Designing a minibinder for a GIY-YIG nuclease family protein

How can a small helical protein hold on to a surface that is partly oily and partly polar? The site on this target, a GIY-YIG nuclease family protein from Acidobacteriaceae, mixes hydrophobic and small polar side chains along a helix, with positively charged loops nearby. A binder has to cover the nonpolar parts without cutting polar groups off from water or other partners.

Target sequence: MNTRKAAIREFKERAVPRGIFAVRCKATGSVWVDSSPNLTAAKNGLWFMLRTGSHRDKQLQAEWKERSEEQFAFEVLEELDPDTPALAVDDELKAKKAAWIEELKAKAIQK

Starting binder, 64 residues: SKEELLKLLKKAIKFAKKEGLEEAAEKFEKAYELTKNNELSDEEFEEYLNVVEYFRDYGGFENQ

Predicted structure:
Amino acid sequence: MNTRKAAIREFKERAVPRGIFAVRCKATGSVWVDSSPNLTAAKNGLWFMLRTGSHRDKQLQAEWKERSEEQFAFEVLEELDPDTPALAVDDELKAKKAAWIEELKAKAIQK
Amino acid sequence: SKEELLKLLKKAIKFAKKEGLEEAAEKFEKAYELTKNNELSDEEFEEYLNVVEYFRDYGGFENQ
């Protein structure tokens, strides 16, 4: 019964991975970290904003323009346990984001 | 759904034009026409849905 269109609807309605990701510029060694309630969408949206000059983080946007897209990598650092209670999700994302920023000596993505 | 994506794209286009984000507006306008005409592959449809949802949530249109 699964068609391509049915598979797309099921994909959109399933639980999405939440967690922490990094963006790394190979040319400069700069690392940014942020959390996302939807890791599946995070790369596509972030790359779109950087490609179109629309991102509000001035340093990240400037490095993207200067160094080109090929220098940037998106990496999922950690996914939240999908059984995390809804009331705890925001606190866990905040705590894990802060820990990864410290671990990697990264910058938070400014919004 | 197609209707949901068209609605989000219409809002994204309006916001991008107001903010002077010309390249984003042009890309969203093209996506709108392709969606309207059923010319997106399933993969392209999903990609645009993800992009517009991120643009709404982080790059920021609210209801205008």
């Amino acid at each position: 019964m699964n068609t391509r269109k049915a598979a797309i609807r099921e994909f959109k309605e399933r639980a999405v991975p939440r967690g922490i990701f990094a963006v790394r510029c190979k040319a400069t060694g700069s690392v940014w970290v942020d959390s996302s309630p939807n890791l599946t969408a995070a790369k596509n949206g972030l790359w779109f904003m950087l490609r179109t000059g629309s991102h509000r983080d001035k340093q990240l946007q400037a490095e993207w323009k200067e160094r080109s897209e090929e220098q940037f990598a998106f990496e999922v650092l950690e996914e939240l346990d999908p059984d995390t209670p809804a009331l705890a999700v925001d606190d866990e994302l905040k705590a894990k984001k802060a820990a990864w920023i410290e671990e990697l000596k990264a910058k938070a993505i400014q919004k | 759904s197609k209707e949901e994506l068209l609605k989000l794209l219409k809002k994204a286009i309006k916001f991008a034009k107001k903010e002077g984000l010309e390249e984003a507006a042009e890309k969203f306008e093209k996506a709108y026409e392709l969606t309207k005409n059923n010319e997106l592959s399933d993969e392209e449809f999903e990609e645009y849905l993800n992009v517009v949802e991120y643009f709404r949530d982080y790059g920021g249109f609210e209801n205008q």

All structures and outcomes here come from a structural model, so they are plausible predictions that no experiment has checked. Every change is to the binder. Each candidate is built from and compared with the template, the best design so far, which is replaced only when a candidate beats it.

1. F28, in binder helix 2, rests against target F48, and V51, in helix 3, touches target N44 and F48. How should F28→N with V51→L rank against the template in predicted binding? Below it. The model finds no convincing way to dock this candidate. Asparagine removes an aromatic partner for F48, and leucine may fit poorly in valine's place, but either change could be responsible.

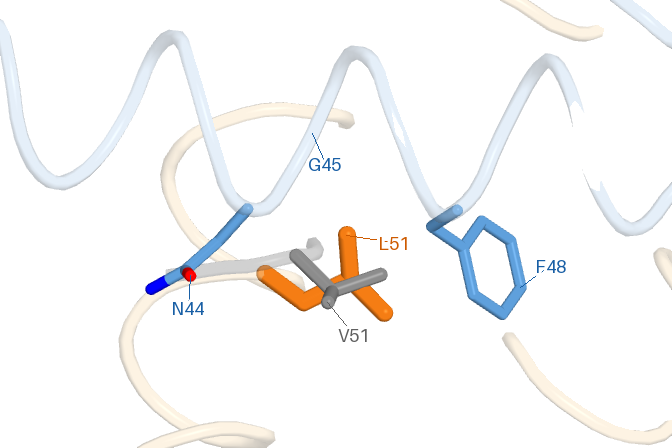
V51→L beside target N44, G45 and F48, with the old side chain gray, the new one orange and target residues blue, as in every close-up. The close-ups each come from a single predicted structure, whose polar contacts are dashed; the text goes by what most predictions agree on, which may be fewer bonds.

2. F15, in helix 1, grazes target R56, while E46, in helix 3, has no lasting contact with the target. How does predicted binding shift, if at all, with F15→Q and E46→I? It hardly shifts, and the template stays. Neither new residue holds a contact, which suggests that both positions are peripheral. Binder E19 forms a salt bridge with target R56, without a net gain.

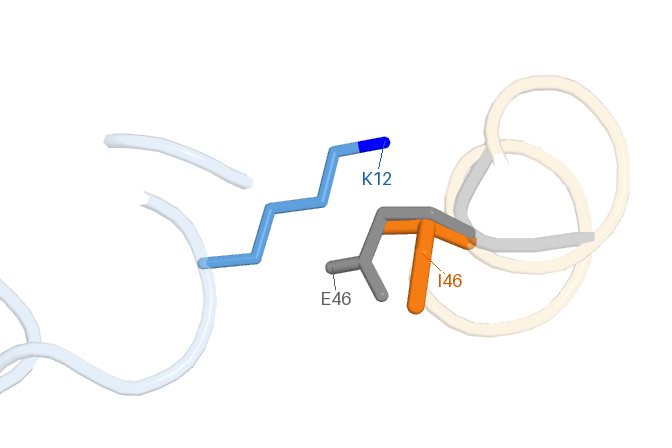
E46→I near target K12, with the old binder overlaid on the new pose.

3. E23, in helix 2, lies against target T52. Is the E23→Q candidate predicted to be a stronger or weaker binder than the template? Neither, so it is set aside. Glutamine has a similar shape and keeps the T52 contact, which apparently does not need a negative charge.

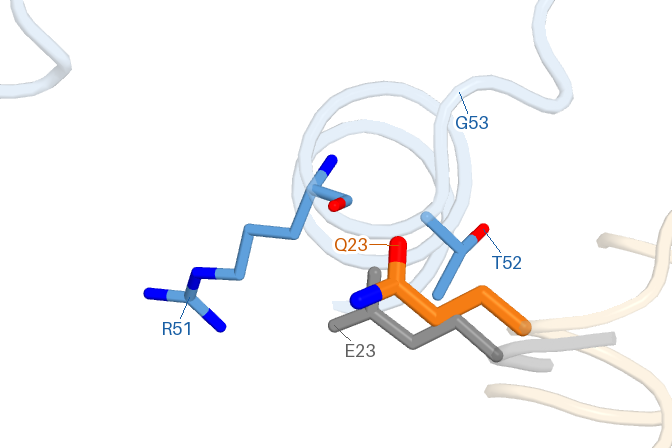
E23→Q with target R51, T52 and G53.

4. L21, in the loop before helix 2, touches target S54, and E23 still meets target T52. Where does the model rank L21→M with E23→K? Above the template, and both changes are carried forward. M21 and K23 keep the same partners, while binder E19 pairs with target R56 and binder Y58 reaches target M49. Flexible methionine or the reversed charge may let the binder settle more closely, but their effects cannot be separated.

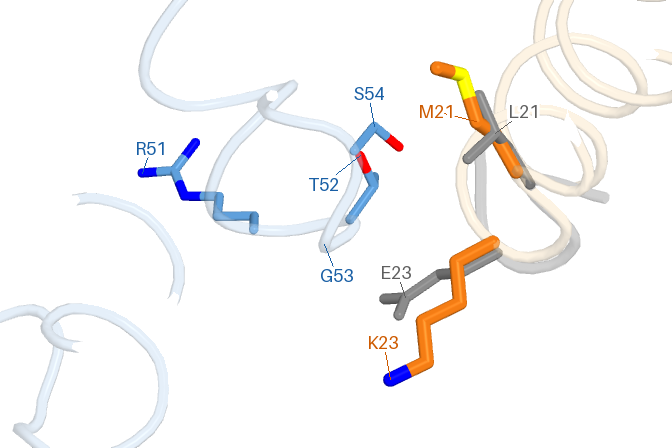
L21→M and E23→K beside target R51, T52, G53 and S54.

5. Y54, in helix 3, spreads over target A42, G45, L46 and M49. What happens to predicted binding with Y54→L? It drops sharply, and no reliable pose remains. Glycine and alanine leave a shallow space on the target helix that a flat ring can cover. Leucine is hydrophobic too, but probably too short and branched to do the same job.

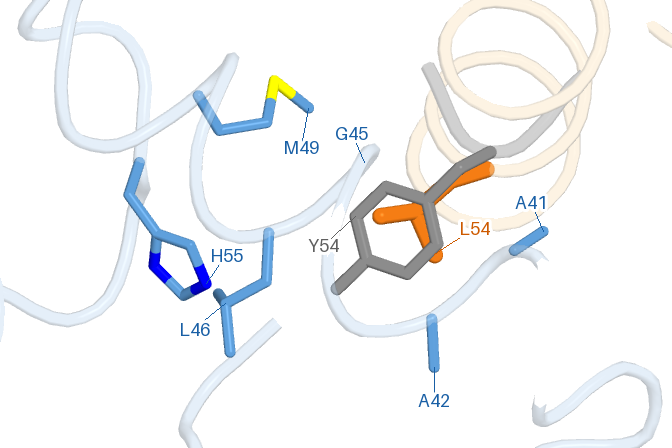
Y54→L among target A41, A42, G45, L46, M49 and H55.

6. N50, in helix 3, touches target A41. Does N50→K make a stronger or weaker binder in the model? Much stronger, and this candidate becomes the template. K50 lies along target A41 and N44, and binder E47 now touches N44 and hydrogen-bonds to it. Lysine's long carbon chain probably covers more of the helix, and its charge may help position E47.

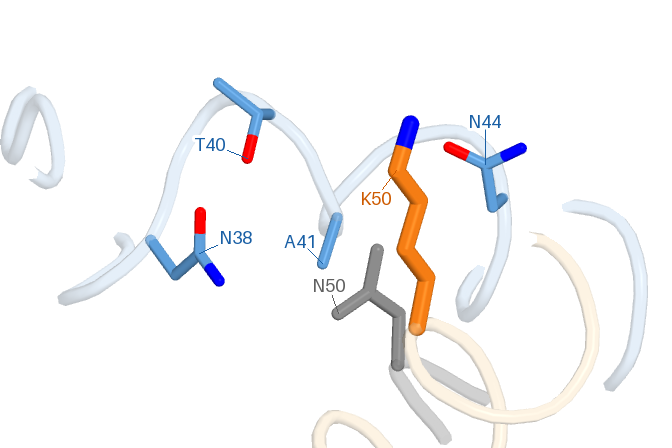
N50→K with target N38, T40, A41 and N44.

7. V51 sits against target N44 and F48. How should V51→K rank in predicted binding? Far below the template. The model can no longer place the binder with confidence. Lysine probably brings both excess length and a poorly hydrated charge into a close-fitting spot, so a residue that helps at one position need not suit the next.

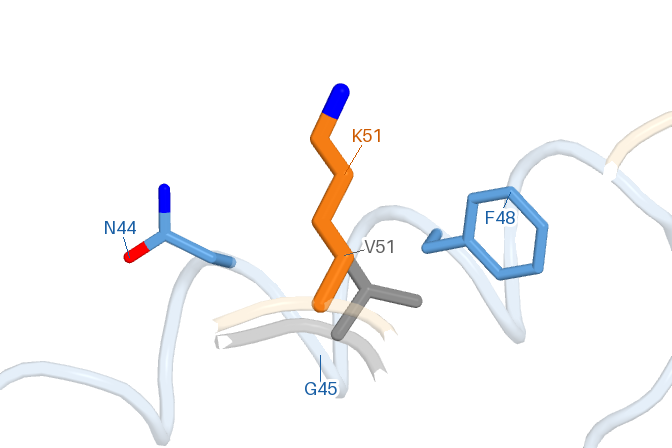
V51→K near target N44, G45 and F48, overlaid on the earlier design's pose.

8. E19, in helix 1, forms the salt bridge with target R56, and F28 leans on target F48. Which way, if any, does computed binding move with E19→D and F28→I? Steeply downward, with no trustworthy pose. Aspartate may fall short of the arginine, and isoleucine lacks a ring to offer F48. Both candidates that replace F28 lose ground, although each carries a second change that could be to blame.

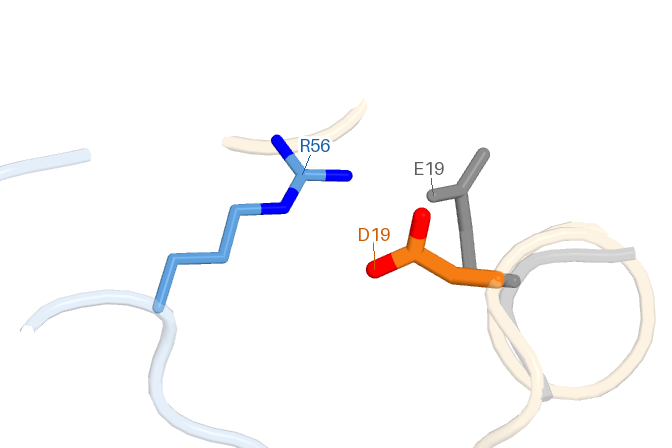
E19→D near target R56, overlaid on the earlier design's pose.

9. Binder Y48, in helix 3, only brushes target F48, and F61, in the loop after that helix, makes no regular contact. Is Y48→W with F61→Y expected to bind more strongly or more weakly? More strongly, and both changes enter the template. W48 packs against target F48, Y61 remains without a steady partner, and binder K27 loses touch with target T52. The larger ring is the likelier source of the gain, though it is not tested alone.

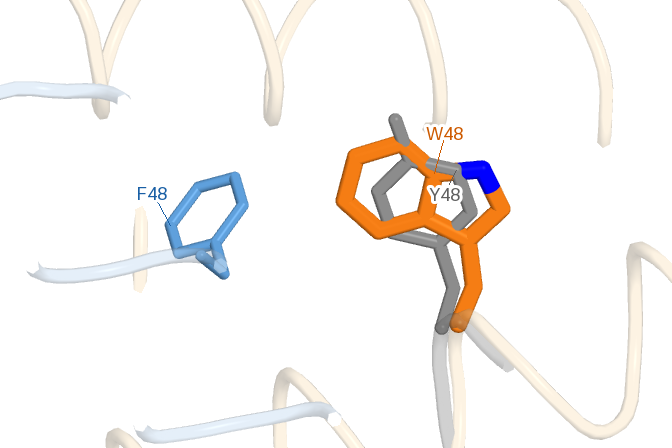
Y48→W beside target F48, with the old binder overlaid on the new pose.

10. Binder Y54 covers target A42, G45, L46 and M49. Where should Y54→R fall relative to the template in predicted binding? Far below it, and the docking becomes uncertain. Arginine has reach and a flat tip, but it brings a charge to a nonpolar patch. Taken with the leucine result, this suggests that the patch needs a broad, uncharged ring.

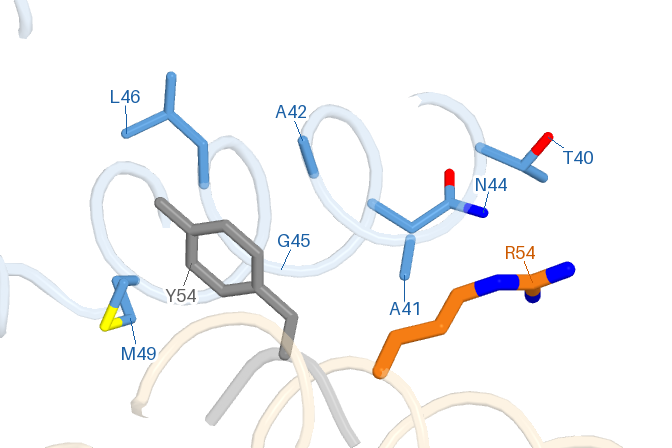
Y54→R among target T40, A41, A42, N44, G45, L46 and M49.

11. V51 lies between the binder's helix 3 and target N44 and F48. How does modelled binding respond to V51→Y? It falls a long way, and no well-defined complex emerges. Tyrosine is probably too bulky here. Leucine, lysine and tyrosine all extend farther than valine, so limited room is a plausible common explanation.

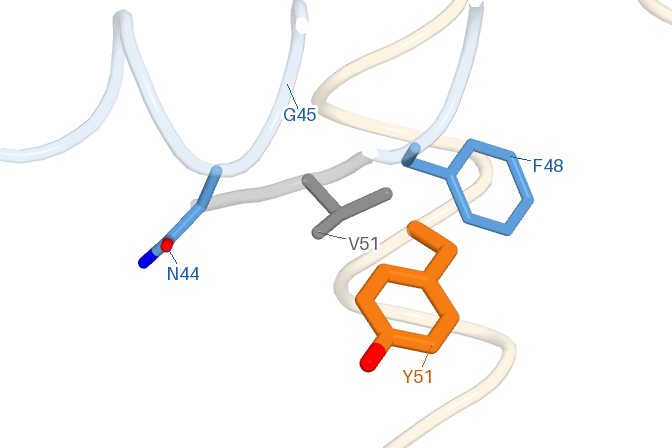
V51→Y with target N44, G45 and F48.

12. V51 touches target N44 and F48, while E53, also in helix 3, skims target N38. Is V51→I with E53→K a stronger or weaker binder by prediction? Neither, and the template stands. I51 keeps both partners, K53 has no stable contact, and binder K50 loses a contact it has been making with target T40. Isoleucine branches next to the backbone as valine does, which may explain why it fits where leucine seemingly does not.

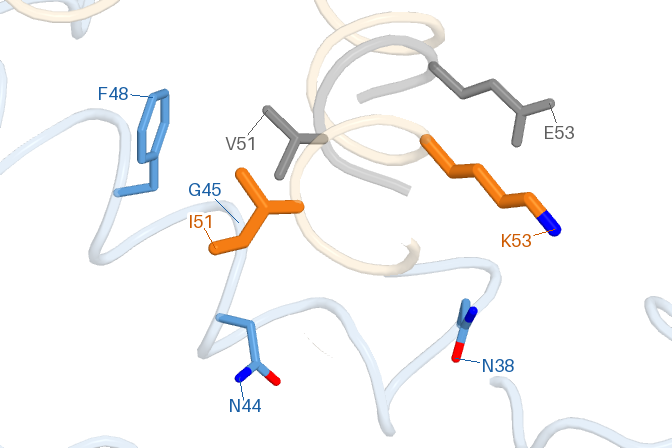
V51→I and E53→K with target N38, N44, G45 and F48.

13. Y58, in helix 3, now packs against target M49, H55, R56 and K111 and hydrogen-bonds to the backbone of R56. How does the model rank Y58→Q? Below the template. Q58 keeps only M49, while binder A24 parts from target T52 and binder K50 from target T40. Glutamine can form hydrogen bonds, but it probably lacks the reach and broad face needed to link the target's helix and loops.

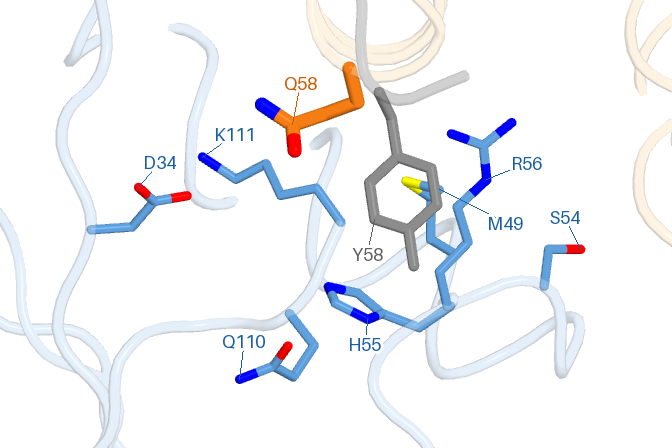
Y58→Q with target D34, M49, S54, H55, R56, Q110 and K111.

14. K50 runs along target T40, A41 and N44, and F55, in helix 3, presses on target M49. How does predicted binding shift with K50→F and F55→M? Downward. Both new residues keep the old partners, and binder K27 regains target T52, so the contacts do not explain the decline. Phenylalanine may suit the partly polar patch less well, or methionine may cover M49 less fully.

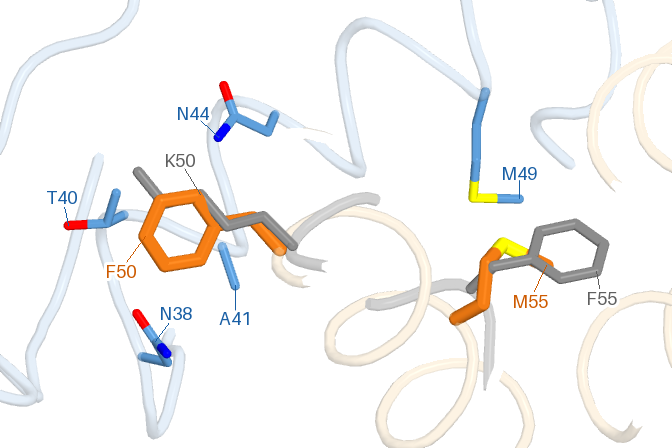
K50→F and F55→M with target N38, T40, A41, N44 and M49.

15. Binder E46 has no consistent partner on the target. Should E46→D bind more strongly or more weakly, according to the model? About equally, so it is not adopted. D46 makes no steady contact either, and shortening a side chain outside the interface would be expected to matter little.

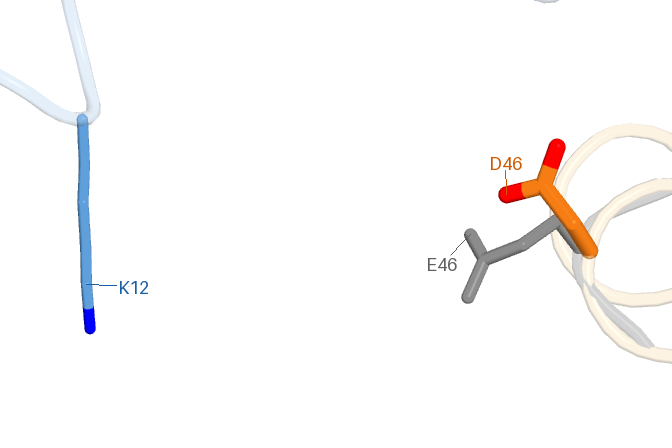
E46→D near target K12.

16. Binder E46 stays clear of the target, whereas F55 contacts target M49. How should E46→F with F55→V rank in predicted binding? Below the template. F46 finds no partner, and V55 only grazes target F48 and M49. Binder M21 gains target M49 and binder K27 regains target T52, evidently without making up the loss. Since position 46 tolerates other replacements, losing the F55 ring is the likelier cause, though it is not isolated.

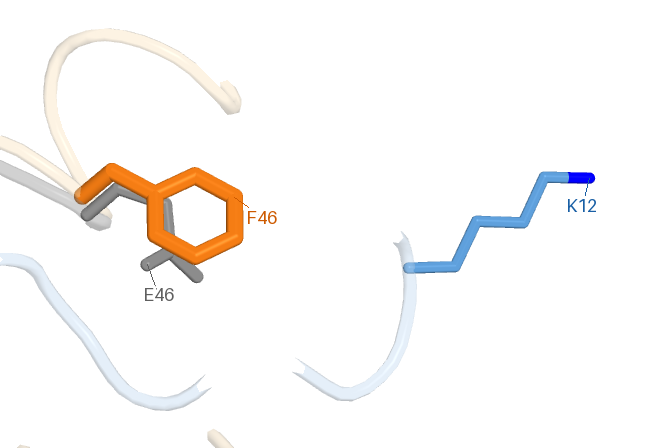
E46→F near target K12.

The best design overall is candidate 9, which carries L21→M, E23→K, Y48→W, N50→K and F61→Y. It is predicted to bind far better than the starting design, with a confidently modelled interface.

Final sequence: SKEELLKLLKKAIKFAKKEGMEKAAEKFEKAYELTKNNELSDEEFEEWLKVVEYFRDYGGYENQ

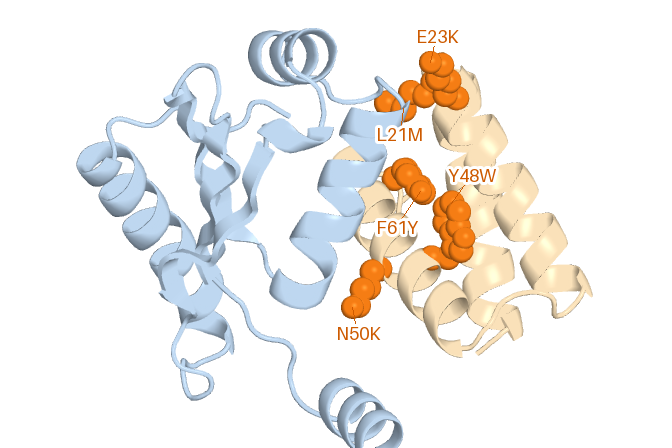
The final complex, with the target pale blue, the binder pale orange and side chains that differ from the start shown as orange spheres.

What does this target want from a binder? The predictions favor an interface carried mainly by helix 3. Binder Y54 supplies a broad ring over target A42, G45, L46 and M49, and binder Y58 links M49 to the neighboring loops with packing and a backbone hydrogen bond. Position 51 needs a compact, β-branched side chain, valine or isoleucine, against target N44 and F48. At position 50, lysine gives the clearest single gain, lying along target T40, A41 and N44 while binder E47 hydrogen-bonds to N44.

On evidence from paired changes, the predictions also favor binder F28 and W48 around target F48, binder F55 on target M49, and binder E19 opposite target R56. Binder M21 and K23 are favored together near target S54 and T52, while positions 15, 46, 53 and 61 have no steady contact and seem to offer little. The things to avoid are long, bulky or charged residues at binder position 51 and the loss of the rings at 54 and 58, and probably those at 28 and 55.